The target is ribosome maturation factor RimM from Oscillibacter.

Target sequence: MKLEFVPAGRIVSVHGIRGELRVLPLEGEADFLTGFQTFYLEGKAVAAASCRVHKGMALLKLEGVEDRTAAESLRGKELLIRRADAGLAQGEYFDAELIGLDVYDGETGECVGELVRVDRYPASKVYTVRGVTEFLVPAVKDAFILGVDLENNRMDIRMWEGLAE

Starting nanobody, numbered sequentially along the chain: EVQLVESGGGLVQAGGSLRLSCAASGFTVSKQIMTWYRQAPGKEREWVAAIGSDGTIYYADSVKGRFTISRDNSKNTVYLQMNSLKPEDTAVYYCNVYIYYSPTILEEYWGQGTQVTVSS

All structures and binding effects described here are computed, and would need testing in the laboratory.

## Trial 1: Y98S, Y100F, I105V

These substitutions lie in CDR3, the binder's third binding loop. Tyr98 hydrogen-bonds to RimM's Ser124 and rests against its Pro138. Tyr100 hydrogen-bonds to the backbone of target Leu136, a residue Ile105 only grazes.

The variant ranks far worse than the starting design, which remains the reference. It cannot be placed reliably on RimM, perhaps because it loses both a ring and a hydrogen-bonding hydroxyl.

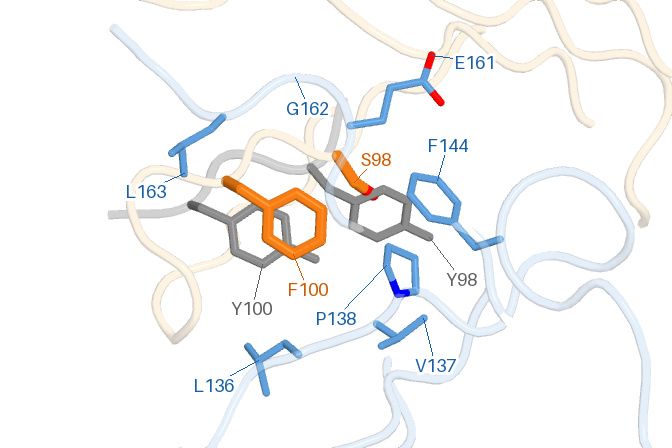
Y100F and Y98S, with old side chains gray and new ones orange, near target Leu136, Pro138 and Leu163 in blue. Here and below, any dashes link polar atoms that lie close in one sampled model; the text counts only contacts that most of the models share.

## Trial 2: T56L, E108G

Thr56 in CDR2 touches RimM's Trp160. Glu108 in CDR3 meets target Tyr121 and hydrogen-bonds to the Ala123 backbone.

The ranking is essentially unchanged, so the reference stays. Both new residues make only glancing contact, while binder Tyr98 gains packing against target Ser124 and Val140, which may compensate.

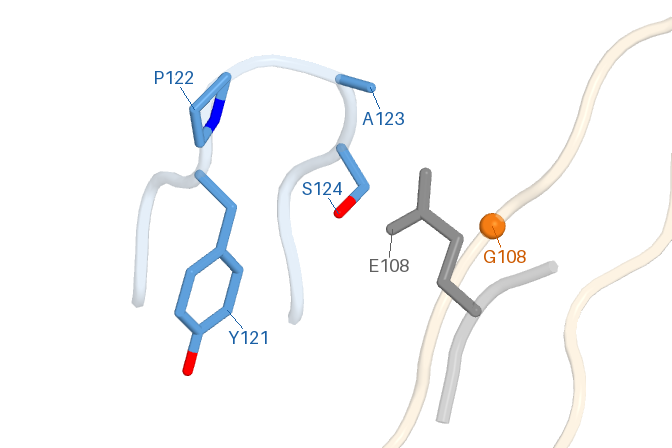
E108G beside target Tyr121, Ala123 and Ser124.

## Trial 3: I33M, Y100G, T104V

Ile33 in CDR1 sits against RimM's Phe144 and Trp160. In CDR3, Tyr100 covers target Leu136 and Leu163, and Thr104 meets target Glu134.

Predicted binding diminishes sharply, and no dependable complex emerges. Glycine removes a large side chain and loosens the loop, a plausible cause, though the other substitutions may contribute.

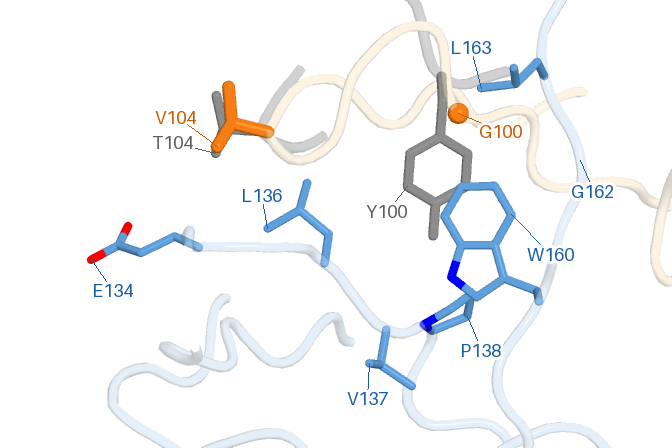
Y100G and T104V near target Glu134, Leu136 and Leu163.

## Trial 4: D54W, Y98F, E108D

Asp54 in CDR2 lies near RimM's Glu161, another negative charge. Tyr98 and Glu108 hydrogen-bond to target Ser124 and Ala123, respectively.

This combination ranks worse. Trp54 now leans on target Glu161, but Phe98 lacks the hydroxyl and the shorter Asp108 scarcely reaches RimM. The lost hydrogen bonds may outweigh any relief from repulsion.

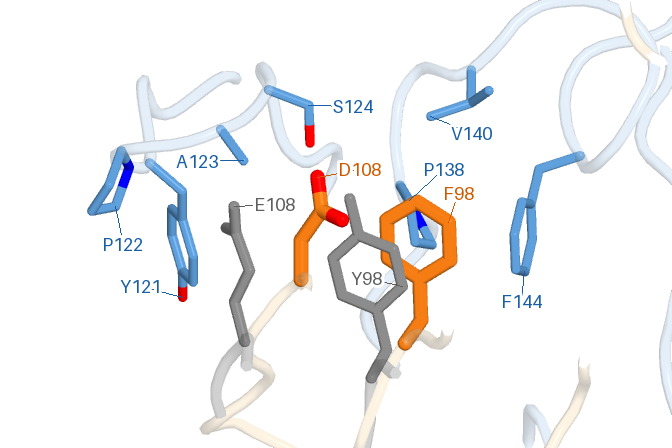
Y98F and E108D near target Ala123, Ser124 and Pro138.

## Trial 5: I33T, T104R, L106W

Leu106 in CDR3 nestles among RimM's Tyr121, Val126, Leu136 and Pro138. Ile33 contacts target Phe144 and Trp160, and Thr104 target Glu134.

The design ranks much worse, and its placement is uncertain. Tryptophan may overfill the space that leucine occupies, and polar threonine may suit the aromatic patch poorly.

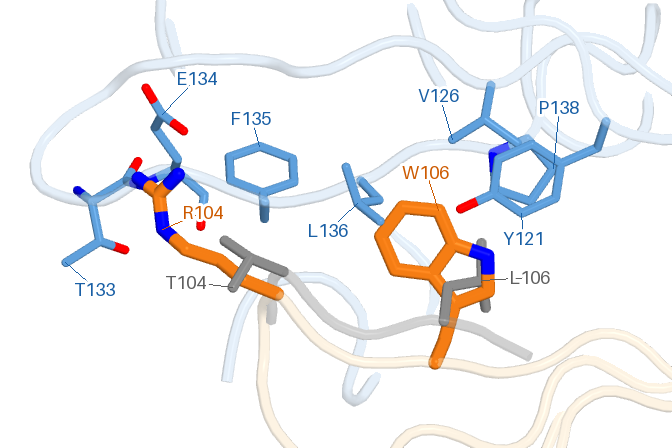
L106W and T104R, overlaid on the earlier pose, near target Tyr121, Val126 and Glu134.

## Trial 6: Y100V, P103F, I105Y

Tyr100 and the backbone of Pro103 both hydrogen-bond to RimM's Leu136, which Ile105 brushes. Pro103 also touches target Phe135 and Glu165.

The substitutions are predicted to diminish binding. Val100 makes no lasting contact, Phe103 meets target Glu134, and Tyr105 stays peripheral. The loop probably loses its hold on this target strand.

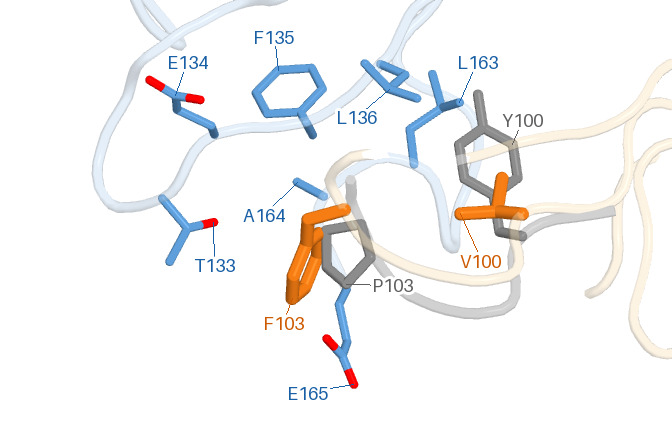
P103F and Y100V near target Glu134, Phe135 and Leu136.

## Trial 7: Y58L, L106M

Tyr58 in CDR2 lies against RimM's Arg158 and Trp160, hydrogen-bonding to the former. Leu106 occupies the hydrophobic patch around target Val126.

The pair ranks better and becomes the reference. Leu58 keeps the packing without the hydrogen bond, while Met106 stays in the patch and adds a backbone hydrogen bond to target Tyr121. Flexible methionine may let the loop settle, although either substitution could supply the gain.

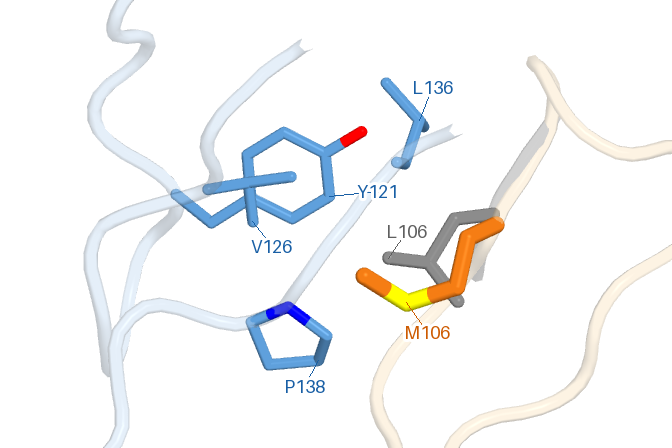
L106M among target Tyr121, Val126, Leu136 and Pro138.

## Trial 8: I33F, L58Y, Y98L

Ile33 and Leu58 both touch RimM's Trp160, while Tyr98 now lies against target Pro138 and Phe144.

The result ranks far worse, with no trustworthy binding geometry. Since the starting design accommodates Tyr58, the likelier causes are crowding by Phe33 or loss of the Tyr98 ring.

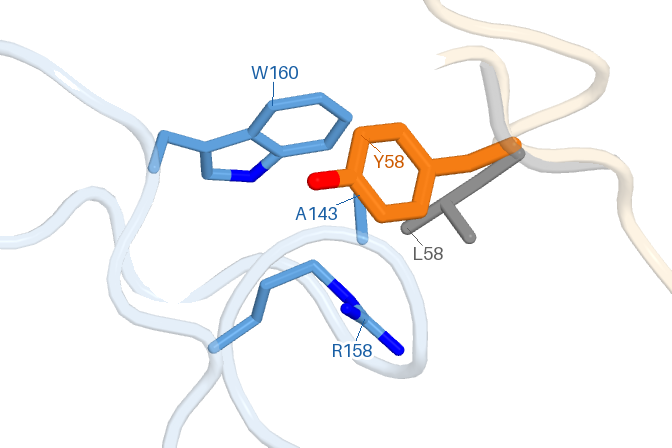
L58Y, overlaid on the earlier pose, near target Ala143, Arg158 and Trp160.

## Trial 9: L58R, Y98F, M106L

Leu58 contacts RimM's Arg158, Tyr98 its Pro138, and Met106 its Tyr121 and Val126.

Predicted binding holds about level, and the reference is kept. Arg58 forms a salt bridge with target Glu107 but approaches the positive target Arg158, effects that may cancel. Leu106 loses the backbone hydrogen bond. Phe98 still packs against RimM, suggesting that the ring matters more here than the hydroxyl.

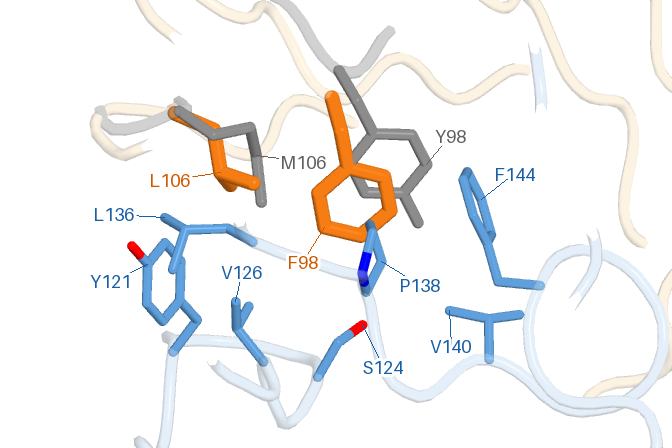
M106L and Y98F near target Tyr121, Val126 and Pro138.

## Trial 10: G52V, D54N, E108P

In CDR2, Gly52 hardly reaches RimM's Trp160, and Asp54 abuts its like-charged Glu161. Glu108 hydrogen-bonds to target Ala123 and Ser124.

Together these are predicted to boost binding, and all enter the reference. Val52 packs against target Phe144 and Trp160, as binder Ala50, Thr56 and Leu58 give up their packing on that tryptophan. Asn54 removes the repulsion, and Pro108 rests on target Tyr121 and Ser124. Filling a gap, neutralizing a charge and stiffening a loop could each help.

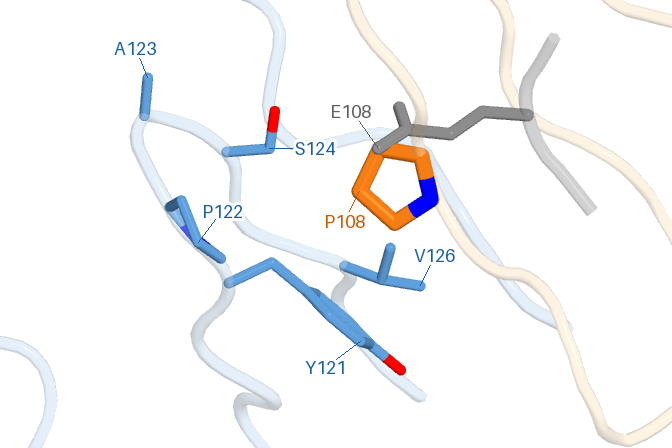
E108P beside target Tyr121, Ala123 and Ser124.

## Trial 11: L58V, M106I, P108M

Leu58 now touches RimM's Ala143, Phe144 and Arg158. Met106 covers target Val126, Leu136 and Pro138, and Pro108 meets target Tyr121 and Ser124.

This variant ranks much worse. The binder shifts: Val58 loses target Phe144 and Arg158, Ile106 loses target Val126, and neither Ile106 nor Met108 holds target Tyr121. Valine and isoleucine branch close to the backbone and may lack the necessary reach.

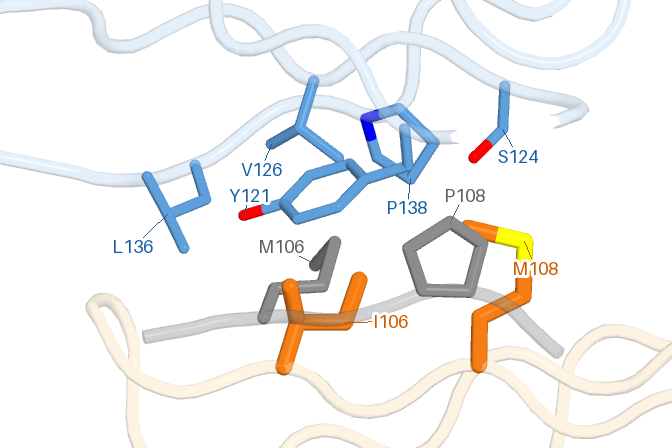
M106I and P108M near target Tyr121, Ser124 and Val126.

## Trial 12: M34F, P103T, I105R

Met34 in CDR1 has no persistent target contact, while Pro103 and Ile105 only skim the strand around RimM's Leu136.

The design ranks better and takes over as the reference. The new residues still make little or no contact, so their own interactions do not explain it. Binder Lys31, however, now meets target Trp160 and hydrogen-bonds to the backbone of Gly162 and Leu163. Phe34 might reposition CDR1, but its effect is not isolated.

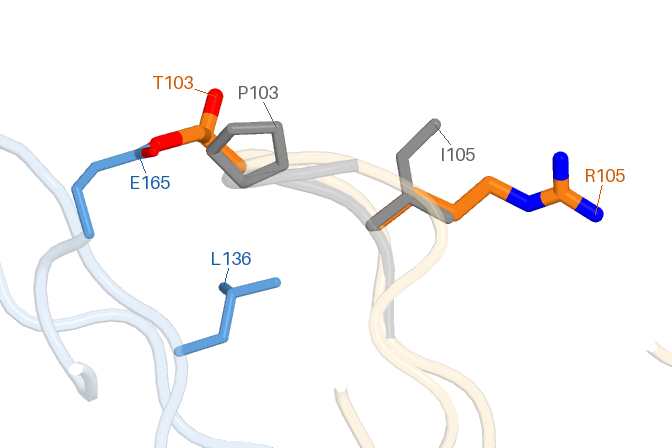
P103T and I105R near target Leu136 and Glu165.

## Trial 13: N54L, Y100W, M106P

Asn54 and Tyr100 hydrogen-bond to RimM's backbone at Glu161 and Leu136, respectively. The backbone of Met106 bonds to target Tyr121.

Modelled binding diminishes greatly, leaving no credible arrangement to inspect. Each bond is plausibly at risk: leucine is nonpolar, tryptophan lacks the hydroxyl, and proline constrains the backbone and has no amide hydrogen.

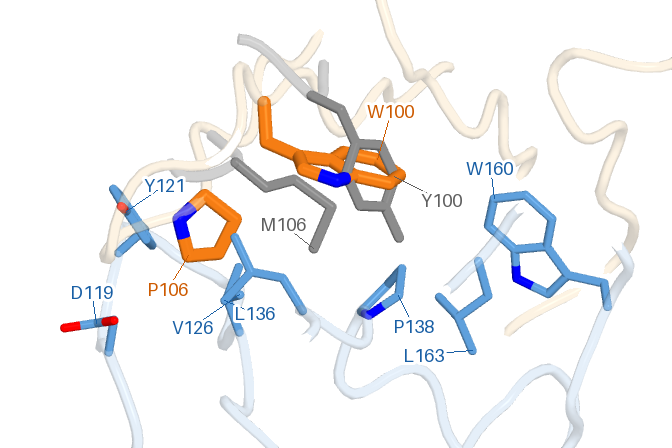
M106P and Y100W, overlaid on the earlier pose, near target Tyr121, Leu136 and Trp160.

## Trial 14: T56W, T103R, P108H

Thr56 lightly touches RimM's Trp160, and Thr103 grazes its Glu134, Leu136 and Glu165. Pro108 sits against target Tyr121 and Ser124.

The combination ranks far worse. Yet Trp56 and Arg103 both gain contacts, and His108 hydrogen-bonds to target Ser124. Elsewhere, binder Lys31 and Asn54 lose bonds to target Leu163 and Glu161, so the larger side chains may disturb more valuable interactions.

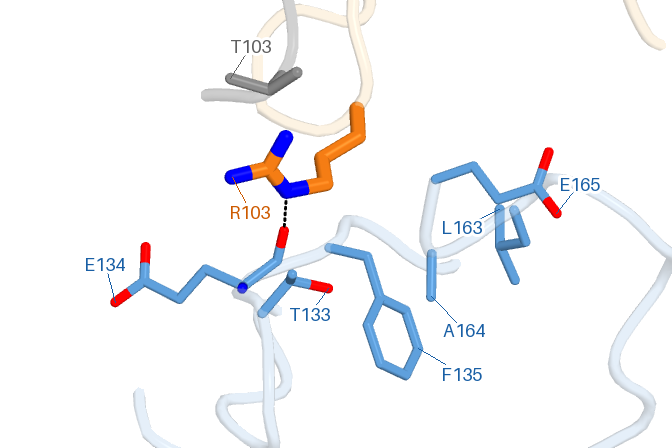
T103R near target Thr133, Glu134 and Glu165.

## Trial 15: I33K, L58F

Ile33 is tucked against RimM's Pro138, Phe144 and Trp160, and Leu58 against its Ala143, Phe144 and Arg158.

Binding is predicted to diminish steeply, and no clear docking emerges. Burying lysine's charge among hydrophobic residues is probably costly, though Phe58 may also crowd the site.

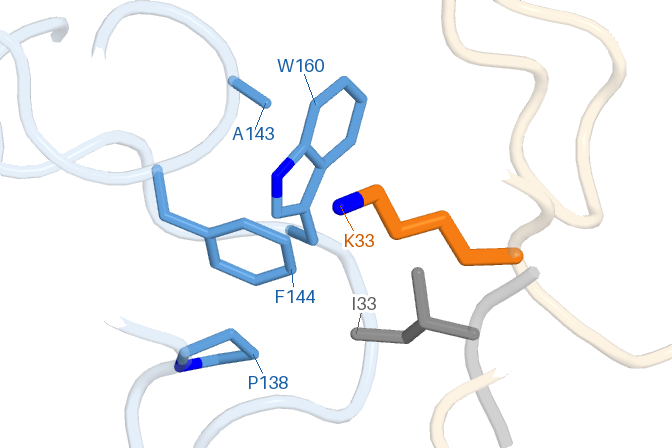
I33K among target Pro138, Phe144 and Trp160.

## Trial 16: L58W, Y98D, R105L

Leu58 borders RimM's Phe144, Tyr98 covers its Val126, Pro138 and Val140, and Arg105 just reaches its Leu136.

The variant ranks much worse. Asp98 retains only target Pro138, Trp58 reaches target Trp160 while binder Val52 loses target Phe144, and Leu105 stays marginal. A small charged residue is likely a poor replacement for a ring on this nonpolar surface.

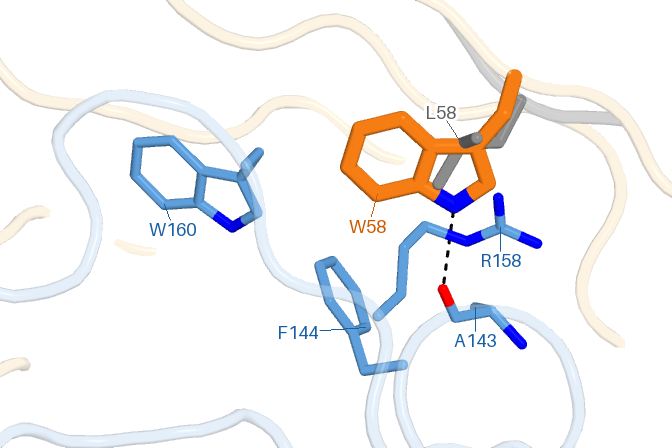
L58W near target Phe144, Arg158 and Trp160.

## The resulting design

The best design is that of trial 12, which ranks far better than the start. It carries M34F, G52V, D54N, Y58L, P103T, I105R, L106M and E108P.

Final sequence: EVQLVESGGGLVQAGGSLRLSCAASGFTVSKQIFTWYRQAPGKEREWVAAIVSNGTILYADSVKGRFTISRDNSKNTVYLQMNSLKPEDTAVYYCNVYIYYSTTRMEPYWGQGTQVTVSS

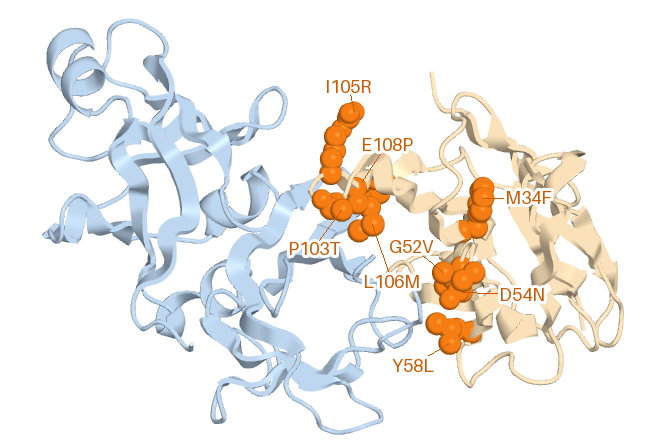
The final complex, with RimM pale blue, the binder pale orange and substituted side chains as orange spheres.

The predictions favor a binder that covers two adjoining hydrophobic patches. Around RimM's Phe144 and Trp160, they favor moderately sized aliphatic residues: binder Ile33, Val52 and Leu58. Around RimM's Val126, Leu136 and Pro138, they favor an aromatic ring at binder position 98, tyrosine at 100, and methionine or leucine at 106. The binder's framework residues Tyr37, Trp47 and Trp110 extend this surface, while Lys31 and neutral Asn54 hydrogen-bond to the target backbone.

Because the substitutions come in groups, individual preferences remain inferences. The predictions argue against charge at binder positions 33 and 98, replacing Tyr100, putting tryptophan, isoleucine or proline at 106, and adding bulk at the rim merely to gain contacts.